# Editing a minibinder against the ferric uptake regulation protein

The target is the bacterial ferric uptake regulation protein.

Target sequence: MSETFIPKFYGYLKERGLKWTPERKKVFEEAFNIQGHFEAEDLAYRLRKKGSRVSKATVYRTLPILVKAGLIKEAIHGEKRLCYECVREGERHDHLICLKCGEIVEFKKSSLRKIEEEICRENQFEPQKVLIEIFGYCKKCQ

Starting binder: GIKYIIVIRIFQKDRLLTIRITKYRDGSVLEIIRKDEFETDENGKKRFVSRIIKIKEYPPDDQ

Computed backbone of the complex, before any changes:
């Protein structure tokens, strides 16, 4: 974790009146050691293997907090599994995701900014971060 | 069947707006908007609450 995301998570928790705990810190740190996508159960297994006393319940409670903090994002693999991926600092990664094979293609499309601004205006949101994912079928899975 | 799904997540401080648009092969569209935010209960304790604020179906376009 060369980018030191711990201050961001600590600040997010403090601002919302949530407790900073060693368990939440461990969940956060282990999630950021994973390259690519992971499921909650994979994360819990990795923590157990390292001798951590962090419960499955704590993992399941902490991951949504990390999503809401913008530190990780939810992803769907094959319509049946909820997965997560860490958001790297300085990156906006919009994805095309194949529903059949899970292939992921990054894209950037500047014209989407106008749509994002309209959505935010209509819902009285001032965005700090926007993520767009498009799930469909790649050429090989059509 | 599903042709594609677009998920837009907009983050603001203690709120998250999720817009999910499902396009079906017959041309119909399902739009769902969910808002997640912290609420303070009567004891001053904060909890995270998810609410669906919009569900709308659009029929296929006629030609």
């Amino acid at each position: 974790m060369s980018e030191t995301f711990i201050p961001k998570f600590y600040g997010y928790l403090k601002e919302r009146g949530l407790k900073w705990t060693p368990e939440r810190k461990k969940v956060f740190e282990e999630a950021f050691n994973i390259q690519g996508h992971f499921e909650a159960e994979d994360l819990a297994y990795r923590l157990r293997k390292k001798g951590s006393r962090v419960s499955k319940a704590t993992v399941y409670r902490t991951l949504p907090i990390l999503v809401k903090a913008g530190l990780i994002k939810e992803a769907i693999h094959g319509e049946k599994r909820l997965c997560y991926e860490c958001v790297r600092e300085g990156e906006r990664h919009d994805h095309l995701i194949c529903l059949k094979c899970g292939e992921i293609v990054e894209f950037k499309k500047s014209s989407l900014r106008k749509i994002e601004e309209e959505i935010c205006r209509e819902n009285q949101f001032e965005p700090q971060k926007v993520l767009i994912e498009i799930f469909g079928y790649c050429k090989k899975c059509q | 069947g599903i042709k594609y799904i677009i998920v837009i997540r907009i983050f603001q401080k203690d709120r998250l707006l999720t817009i999910r648009i499902t396009k079906y092969r017959d041309g119909s569209v399902l739009e769902i908007i969910r808002k997640d935010e912290f609420e303070t209960d009567e004891n001053g304790k904060k909890r995270f609450v998810s609410r669906i604020i919009k569900i709308k179906e659009y029929p296929p376009d006629d030609q």

Every structure here is a computed model, and every outcome is a prediction from such models rather than a measurement.

## The binder's first two strands

Q: The starting binder is our template, the design to beat. We put methionine in place of its Leu17, which rests on target Asn123 and Phe125, and tryptophan in place of Arg25, which grazes target Tyr137. What is the expected outcome?

A: Binding is likely impaired. Met17 keeps both partners, while Trp25 finds none. Binder Ile10 loses target Ile119 and binder Gln12 loses a hydrogen bond, so the cost may be indirect.

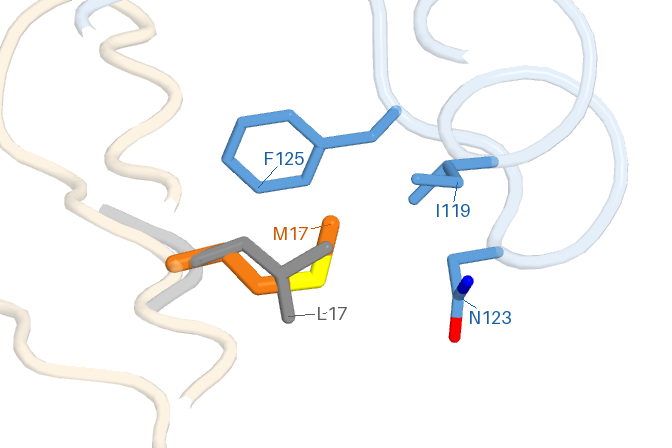
Methionine in place of Leu17 near target Ile119, Asn123 and Phe125, with the old side chain gray, the new one orange and target residues blue. The close-ups each come from a single predicted structure, whose polar contacts are dashed; only those that persist from model to model count as bonds in the text.

Q: Binder Gln12 lies against target Phe125 and Glu126, and the backbone of Lys13 bonds to target Gln128. With arginine in place of Gln12 and histidine in place of Lys13, is affinity gained or lost?

A: Predicted affinity is lost. The old contacts survive and both new residues lean on Gln128, so the contacts don't explain the drop.

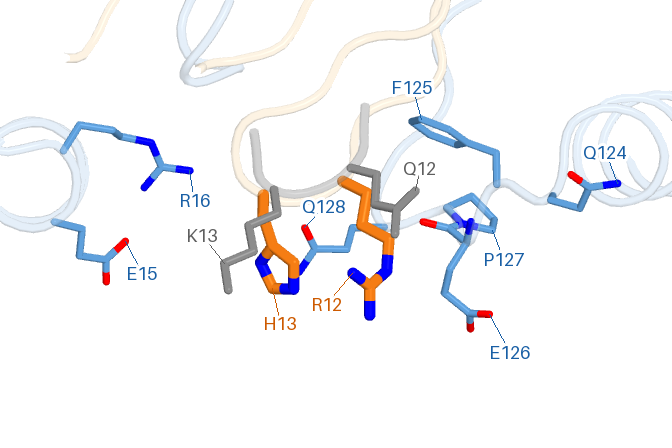
Arginine in place of Gln12 and histidine in place of Lys13, near target Phe125, Glu126 and Gln128.

Q: Does it damage binding to put leucine in place of binder Ile5, which pairs with target Phe135, serine in place of Arg34, which has no partner, and leucine in place of Lys35, which brushes target Phe125?

A: It doesn't; predicted binding is about the same, and the template stays. Leu5 keeps the backbone bond and packing, as suits a similar hydrophobic residue. Leu35 settles on Phe125, while binder Phe11 loses target Leu131.

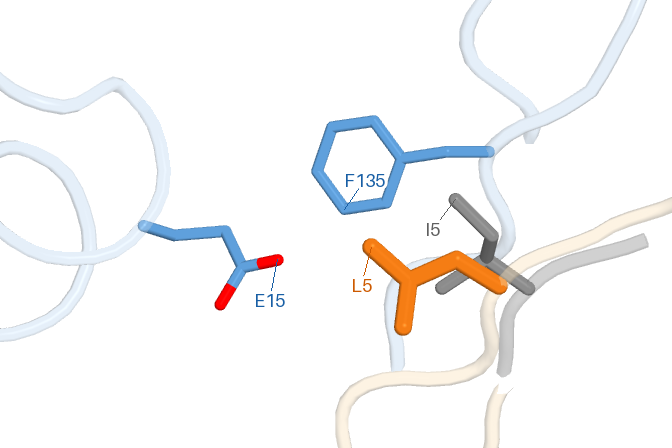
Leucine in place of Ile5 near target Glu15 and Phe135, with the old binder laid onto the new pose.

Q: Binder Ile8 touches target Ile132, Phe11 pairs with target Gln128 and Lys129, and Arg15 bonds to the backbone of target Gln124. Would tyrosine in place of Ile8, leucine in place of Phe11 and aspartate in place of Arg15 qualify as an improvement?

A: They would not; predicted binding falls sharply, and the model cannot place the binder reliably. Two edits alter the strand that pairs with the target, which may unsettle it, but none is tested alone.

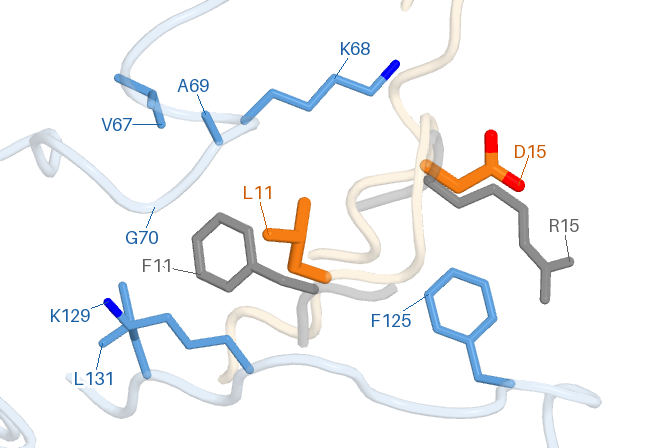
Leucine in place of Phe11 and aspartate in place of Arg15, with target Phe125, Lys129 and Leu131.

Q: Binder Ile6 touches target Ile134, Val7 touches target Phe135, and Arg9 forms a salt bridge with target Glu133. Is it bad news to put arginine in place of Ile6, glutamine in place of Val7 and tyrosine in place of Arg9?

A: Yes, very bad news in the prediction, with no dependable pose. Polar side chains replace two hydrophobic ones and the salt bridge's positive charge is gone; any of these could matter.

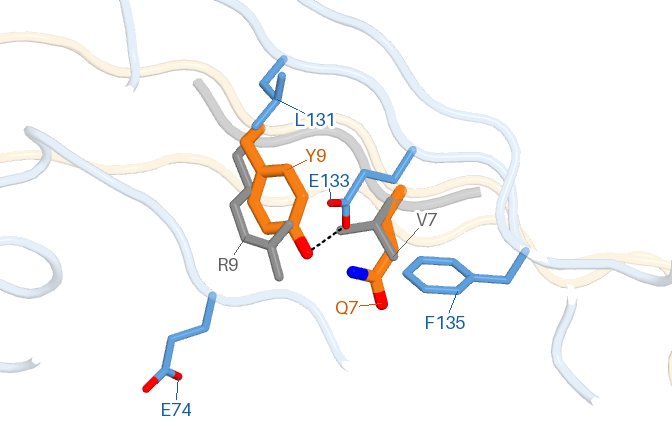
Tyrosine in place of Arg9 and glutamine in place of Val7, with target Leu131, Glu133 and Phe135.

Q: If we put isoleucine in place of binder Val7, beside target Phe135, and isoleucine in place of Arg15, which touches target Gln124 and Phe125, do we lose affinity?

A: Yes, predicted affinity falls. Ile7 keeps valine's contacts. Ile15 still meets Phe125, but its hydrocarbon side chain cannot bond to Gln124, which may contribute.

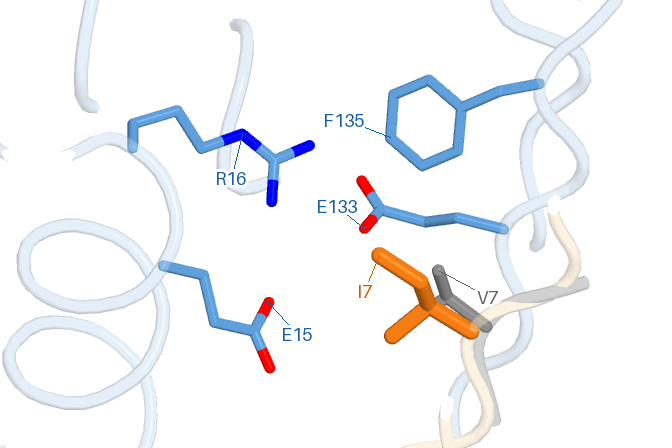
Isoleucine in place of Val7 near target Glu133 and Phe135, with the old binder laid onto the new pose.

Q: What should we expect from asparagine in place of binder Val7 and histidine in place of Ile8, which sit against target Phe135 and Ile132 respectively?

A: Binding is likely much impaired, and no convincing complex emerges. Branched hydrophobic residues favor strands and suit these oily partners; the polar replacements probably do both jobs poorly.

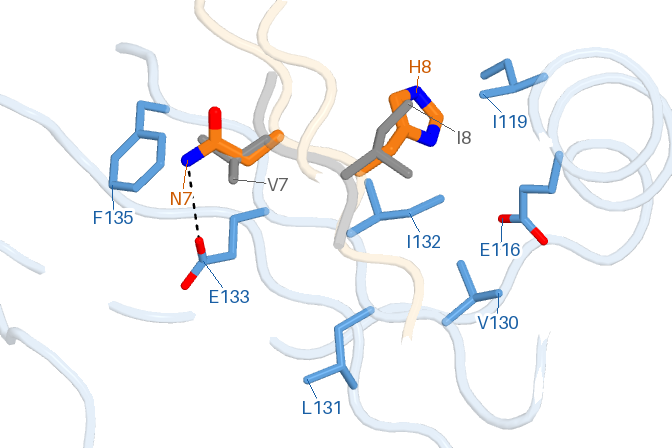
Asparagine in place of Val7 and histidine in place of Ile8, with target Ile132, Glu133 and Phe135.

Q: Binder Gln12 bonds to the backbone of target Glu126, Ile19 touches target Ile119, and Phe48 has no steady partner. Do we gain or lose with phenylalanine in place of Gln12, leucine in place of Ile19 and valine in place of Phe48?

A: We lose predicted affinity. Leu19 keeps Ile119, Phe12 reaches target Gln128, and binder Lys35 picks up target Asn123. However, the Glu126 bond disappears and binder Ile10 leaves target Phe125, perhaps outweighing those gains.

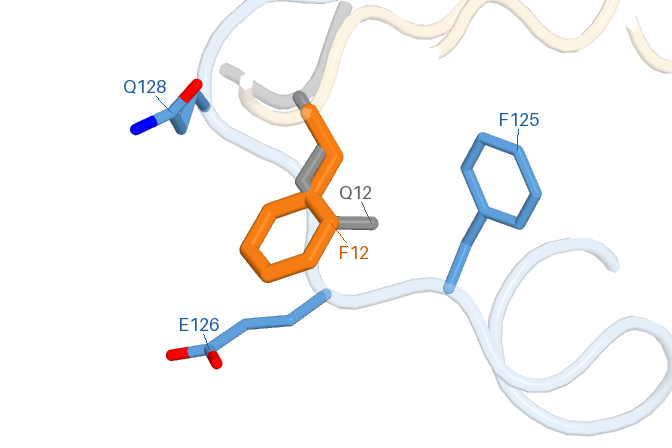
Phenylalanine in place of Gln12 near target Phe125, Glu126 and Gln128, with the old binder laid onto the new pose.

Q: Is binding damaged by tryptophan in place of binder Val7, next to target Phe135, with tyrosine in place of Leu17, next to target Asn123 and Phe125?

A: It is; predicted binding suffers badly, and the binder's position becomes uncertain. Either large ring might crowd the interface.

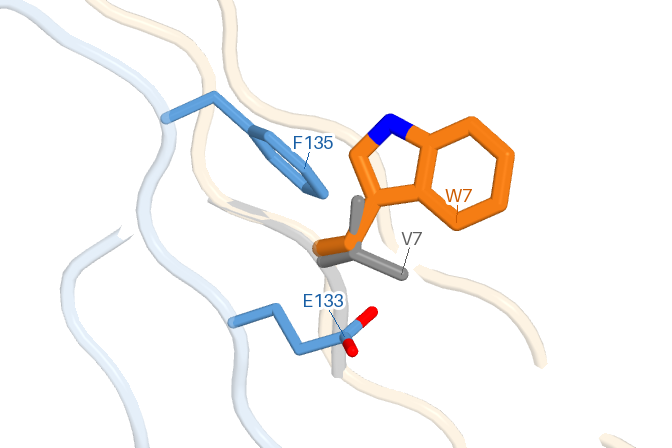
Tryptophan in place of Val7, with target Glu133 and Phe135.

## The hydrophobic pocket and the binder's periphery

Q: Binder Ile10 nestles among target Ile119, Cys120, Phe125, Pro127 and Val130. We put asparagine in place of Ile10, tyrosine in place of Leu17, beside target Phe125, and methionine in place of the unpartnered Phe48. Does this earn a place as our template?

A: It doesn't; predicted binding drops steeply, with no trustworthy pose. An amide is probably a poor match for this oily pocket, although Tyr17 also appeared in the previous trial and could share the blame.

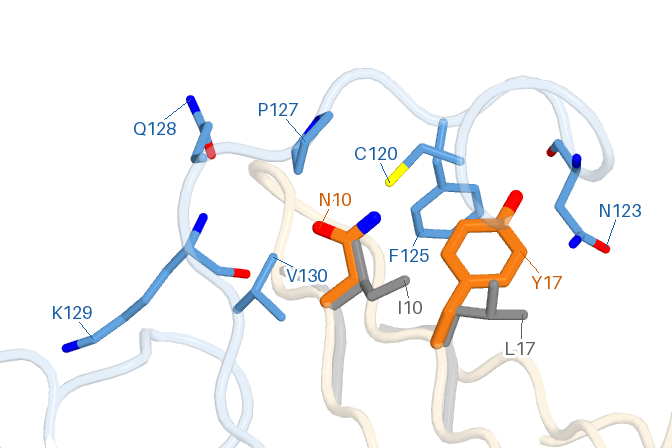
Asparagine in place of Ile10 and tyrosine in place of Leu17, laid onto the earlier design's pose near target Cys120, Asn123, Phe125 and Val130.

Q: Neither binder Asp14, in a loop, nor Phe48, on the fourth strand, steadily touches the target. Is it bad news to put leucine in place of each?

A: No, the prediction is good news, and this becomes the template. Neither leucine finds a steady partner. Binder Lys35 bonds to target Asn123, but it also did so in a weaker variant, leaving the gain unexplained.

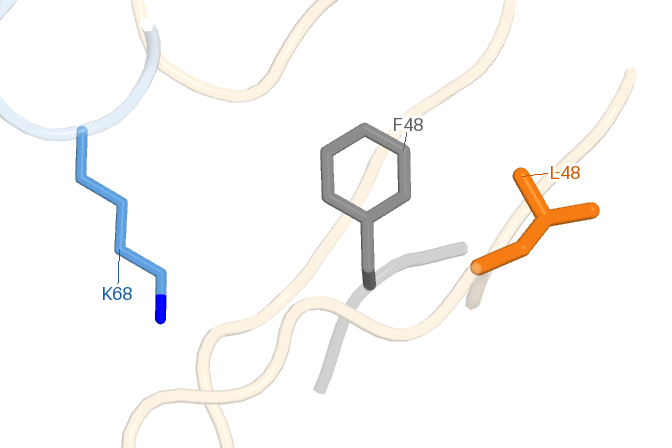
Leucine in place of Phe48, with target Lys68.

Q: Suppose we put phenylalanine in place of binder Ile10, in the pocket by target Phe125, valine in place of Ile19, against target Ile119, and phenylalanine in place of the unpartnered Leu48. Do we lose affinity?

A: No, we are predicted to gain it, and all three edits enter the template. Phe10 keeps the pocket contacts and adds target Glu116, while Val19 retains Ile119. The restored Phe48 now meets target Ile6, Pro7, Tyr10 and Trp20. Binder Val7 and Phe11 also reach the target's N-terminal helix, at Glu15 and Thr4, though binder Arg9 comes near the like-charged target Arg16, and the bonds to target Asn123 and Gln124 lapse. A fuller pocket and broader interface plausibly help, but no edit can be credited alone.

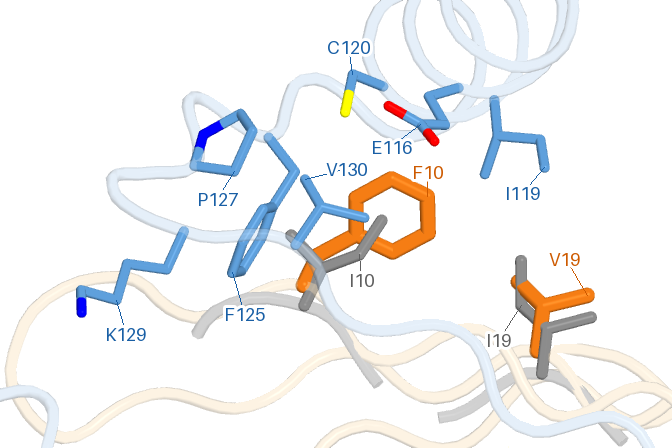
Phenylalanine in place of Ile10 and valine in place of Ile19 near target Glu116, Ile119, Phe125 and Val130, with the old binder laid onto the new pose.

## The target's N-terminal helix

Q: Binder Lys13 bonds through its backbone to target Gln128, Leu16 rests on target Tyr10, and Lys46 is free. What is expected from proline in place of Lys13, isoleucine in place of Leu16 and phenylalanine in place of Lys46?

A: Binding is likely impaired. Pro13, lacking a backbone NH, merely touches Gln128. Ile16 leaves Tyr10, and Phe46 finds no partner. The binder shifts and loses target Thr4 and Glu15 at Phe11 and Val7, suggesting a looser hold on the helix.

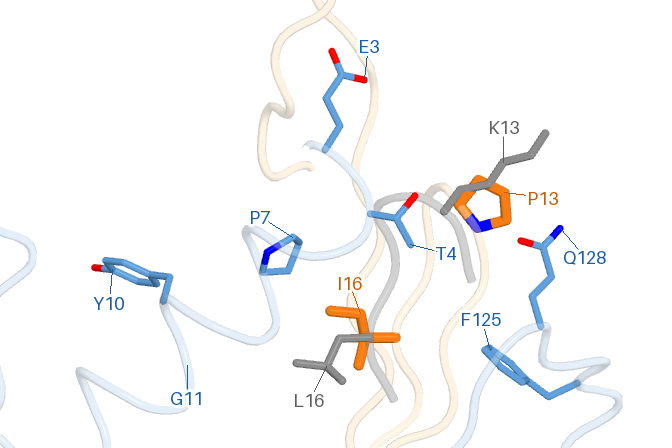
Proline in place of Lys13 and isoleucine in place of Leu16, with target Tyr10, Phe125 and Gln128.

Q: Binder Lys3 skims target Gly136 and Tyr137; Leu16 and Asp36 both touch target Tyr10, Asp36 with a hydrogen bond. Do we gain or lose with arginine in place of Lys3, isoleucine in place of Leu16 and histidine in place of Asp36?

A: Predicted affinity is lost. Arg3 behaves like lysine, but Ile16 and His36 both let go of Tyr10, a plausible cause. Binder Val7 and Phe11 again lose helix contacts.

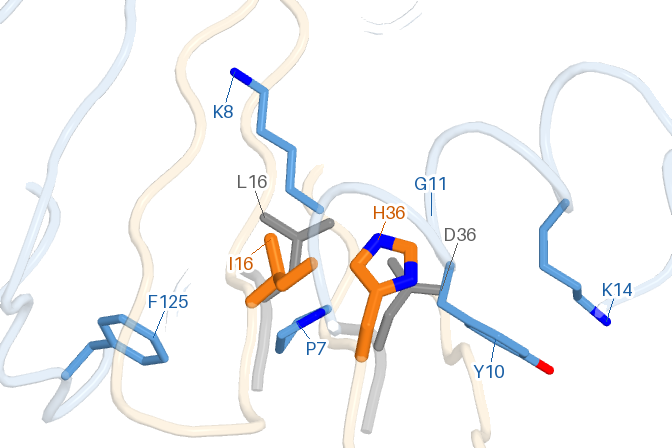
Isoleucine in place of Leu16 and histidine in place of Asp36, with target Tyr10, Lys14 and Phe125.

Q: Does serine in place of binder Asp36, the partner of target Tyr10, damage binding when combined with serine in place of the unpartnered Asp62?

A: It does; predicted binding suffers. Neither serine holds the target, and the binder shifts toward target Glu74, Ile76 and Glu79. Like the histidine result, this suggests that aspartate's carboxylate helps anchor Tyr10.

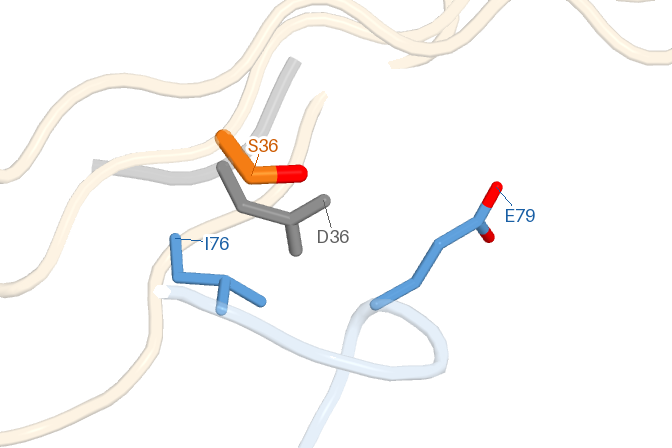
Serine in place of Asp36, with target Ile76 and Glu79 and the old binder laid onto the new pose.

Q: Would phenylalanine in place of the free binder Lys46, with threonine in place of Ile53, which grazes target Asn123, qualify as an improvement?

A: It would not; predicted binding goes down. Thr53 touches nothing steadily. Phe46 finds target Leu82 and Tyr84, but the pose moves and helix contacts at binder Val7 and Phe11 go, apparently a poor trade.

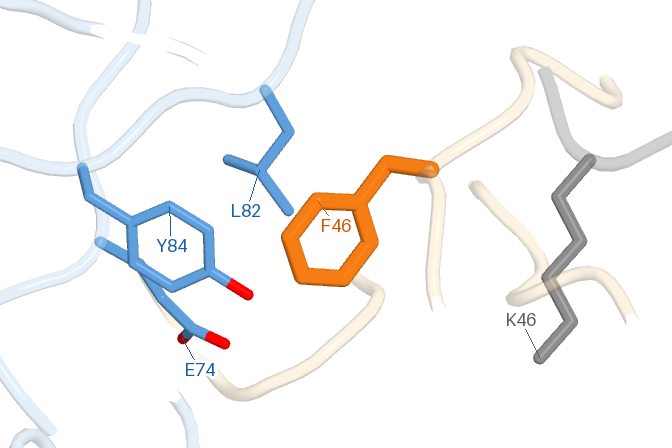
Phenylalanine in place of Lys46 near target Leu82 and Tyr84, with the old binder laid onto the new pose.

Q: Binder Tyr4 brushes target Phe135 and Gly136, Arg9 bonds to target Glu133 and Gly11, and Lys13 bonds to target Gln128. Is it bad news to put lysine in place of Tyr4, methionine in place of Arg9 and serine in place of Lys13?

A: Yes, very bad news for predicted binding. Lys4 still brushes Phe135, and Ser13 keeps its bond. Met9 stays paired with target Leu131 but forfeits both Glu133 and Gly11, and the binder shifts. Arginine's link between strand and helix probably matters.

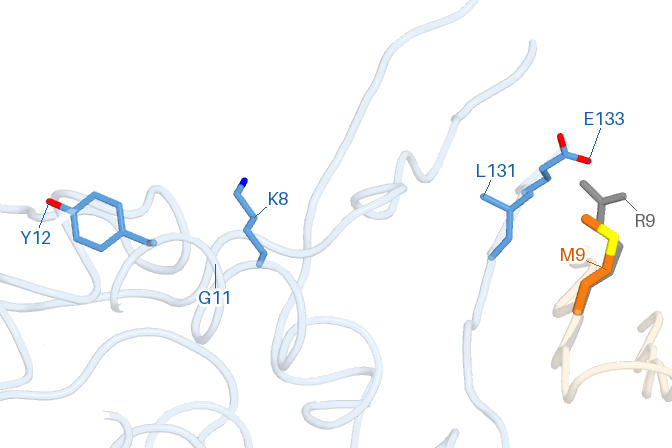
Methionine in place of Arg9, with target Gly11, Leu131 and Glu133.

Q: If we put serine in place of binder Ile8, against target Ile132, and arginine in place of Lys13, bonded to target Gln128, do we lose affinity?

A: Yes, predicted affinity falls sharply. Arg13 keeps the bond, but Ser8 hardly reaches Ile132, and the binder moves, shedding helix contacts. Alongside the tyrosine and histidine variants, this suggests that position 8 needs an aliphatic side chain.

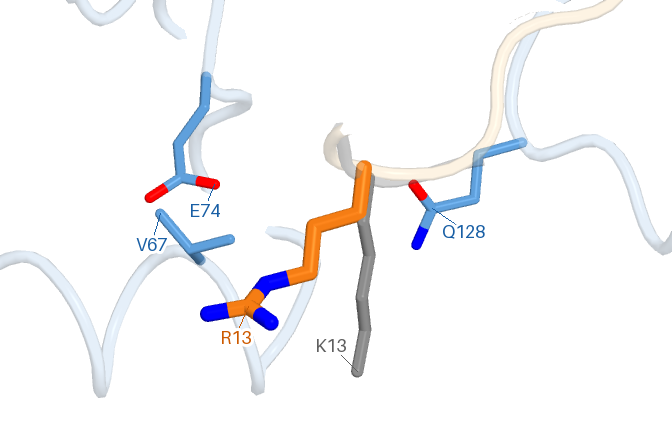
Arginine in place of Lys13, with target Val67, Glu74 and Gln128 and the old binder laid onto the new pose.

Q: What do we expect from lysine in place of binder Arg15, on target Phe125, and threonine in place of Arg20, which forms a salt bridge with target Glu15?

A: Binding is likely impaired. Lys15 keeps Phe125, but short, neutral Thr20 loses the salt bridge, the likelier cause. Binder Val7 and Phe11 lose helix contacts too.

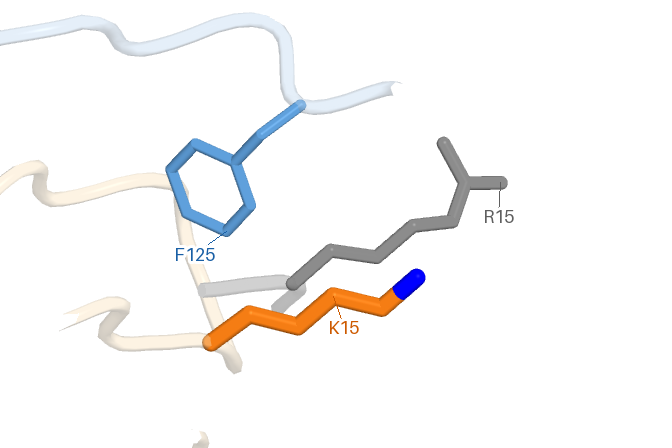
Lysine in place of Arg15, beside target Phe125.

## What this target wants

The best design carries phenylalanine in place of Ile10, leucine in place of Asp14 and valine in place of Ile19. It has a confidently modelled interface and is predicted to bind far better than the start.

Final binder: GIKYIIVIRFFQKLRLLTVRITKYRDGSVLEIIRKDEFETDENGKKRFVSRIIKIKEYPPDDQ

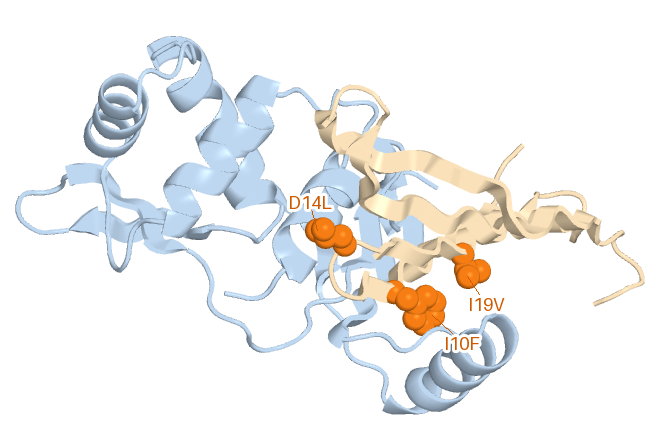
The whole final complex, with the target pale blue, the binder pale orange and side chains that differ from the start as orange spheres.

The predictions favor a binder strand that pairs with target Gln128 through Phe135. It carries aliphatic residues at positions 5 to 8, arginine at 9 for target Glu133, and a large hydrophobic residue at 10 for the pocket around target Ile119, Phe125 and Val130. Binder Gln12 bonds to target Glu126, while Leu17 and Val19 cover the pocket's rim.

They also favor holding the target's N-terminal helix: binder Phe11 and Phe48 supply aromatic packing, Leu16 and Asp36 meet target Tyr10, and Arg20 pairs with target Glu15.

Because the edits came in groups, these preferences are inferences. They argue against polar residues or bulky rings at binder positions 7 and 8, a polar residue at 10, removing the charges at 9, 20 or 36, and gaining peripheral contacts at the helix's expense.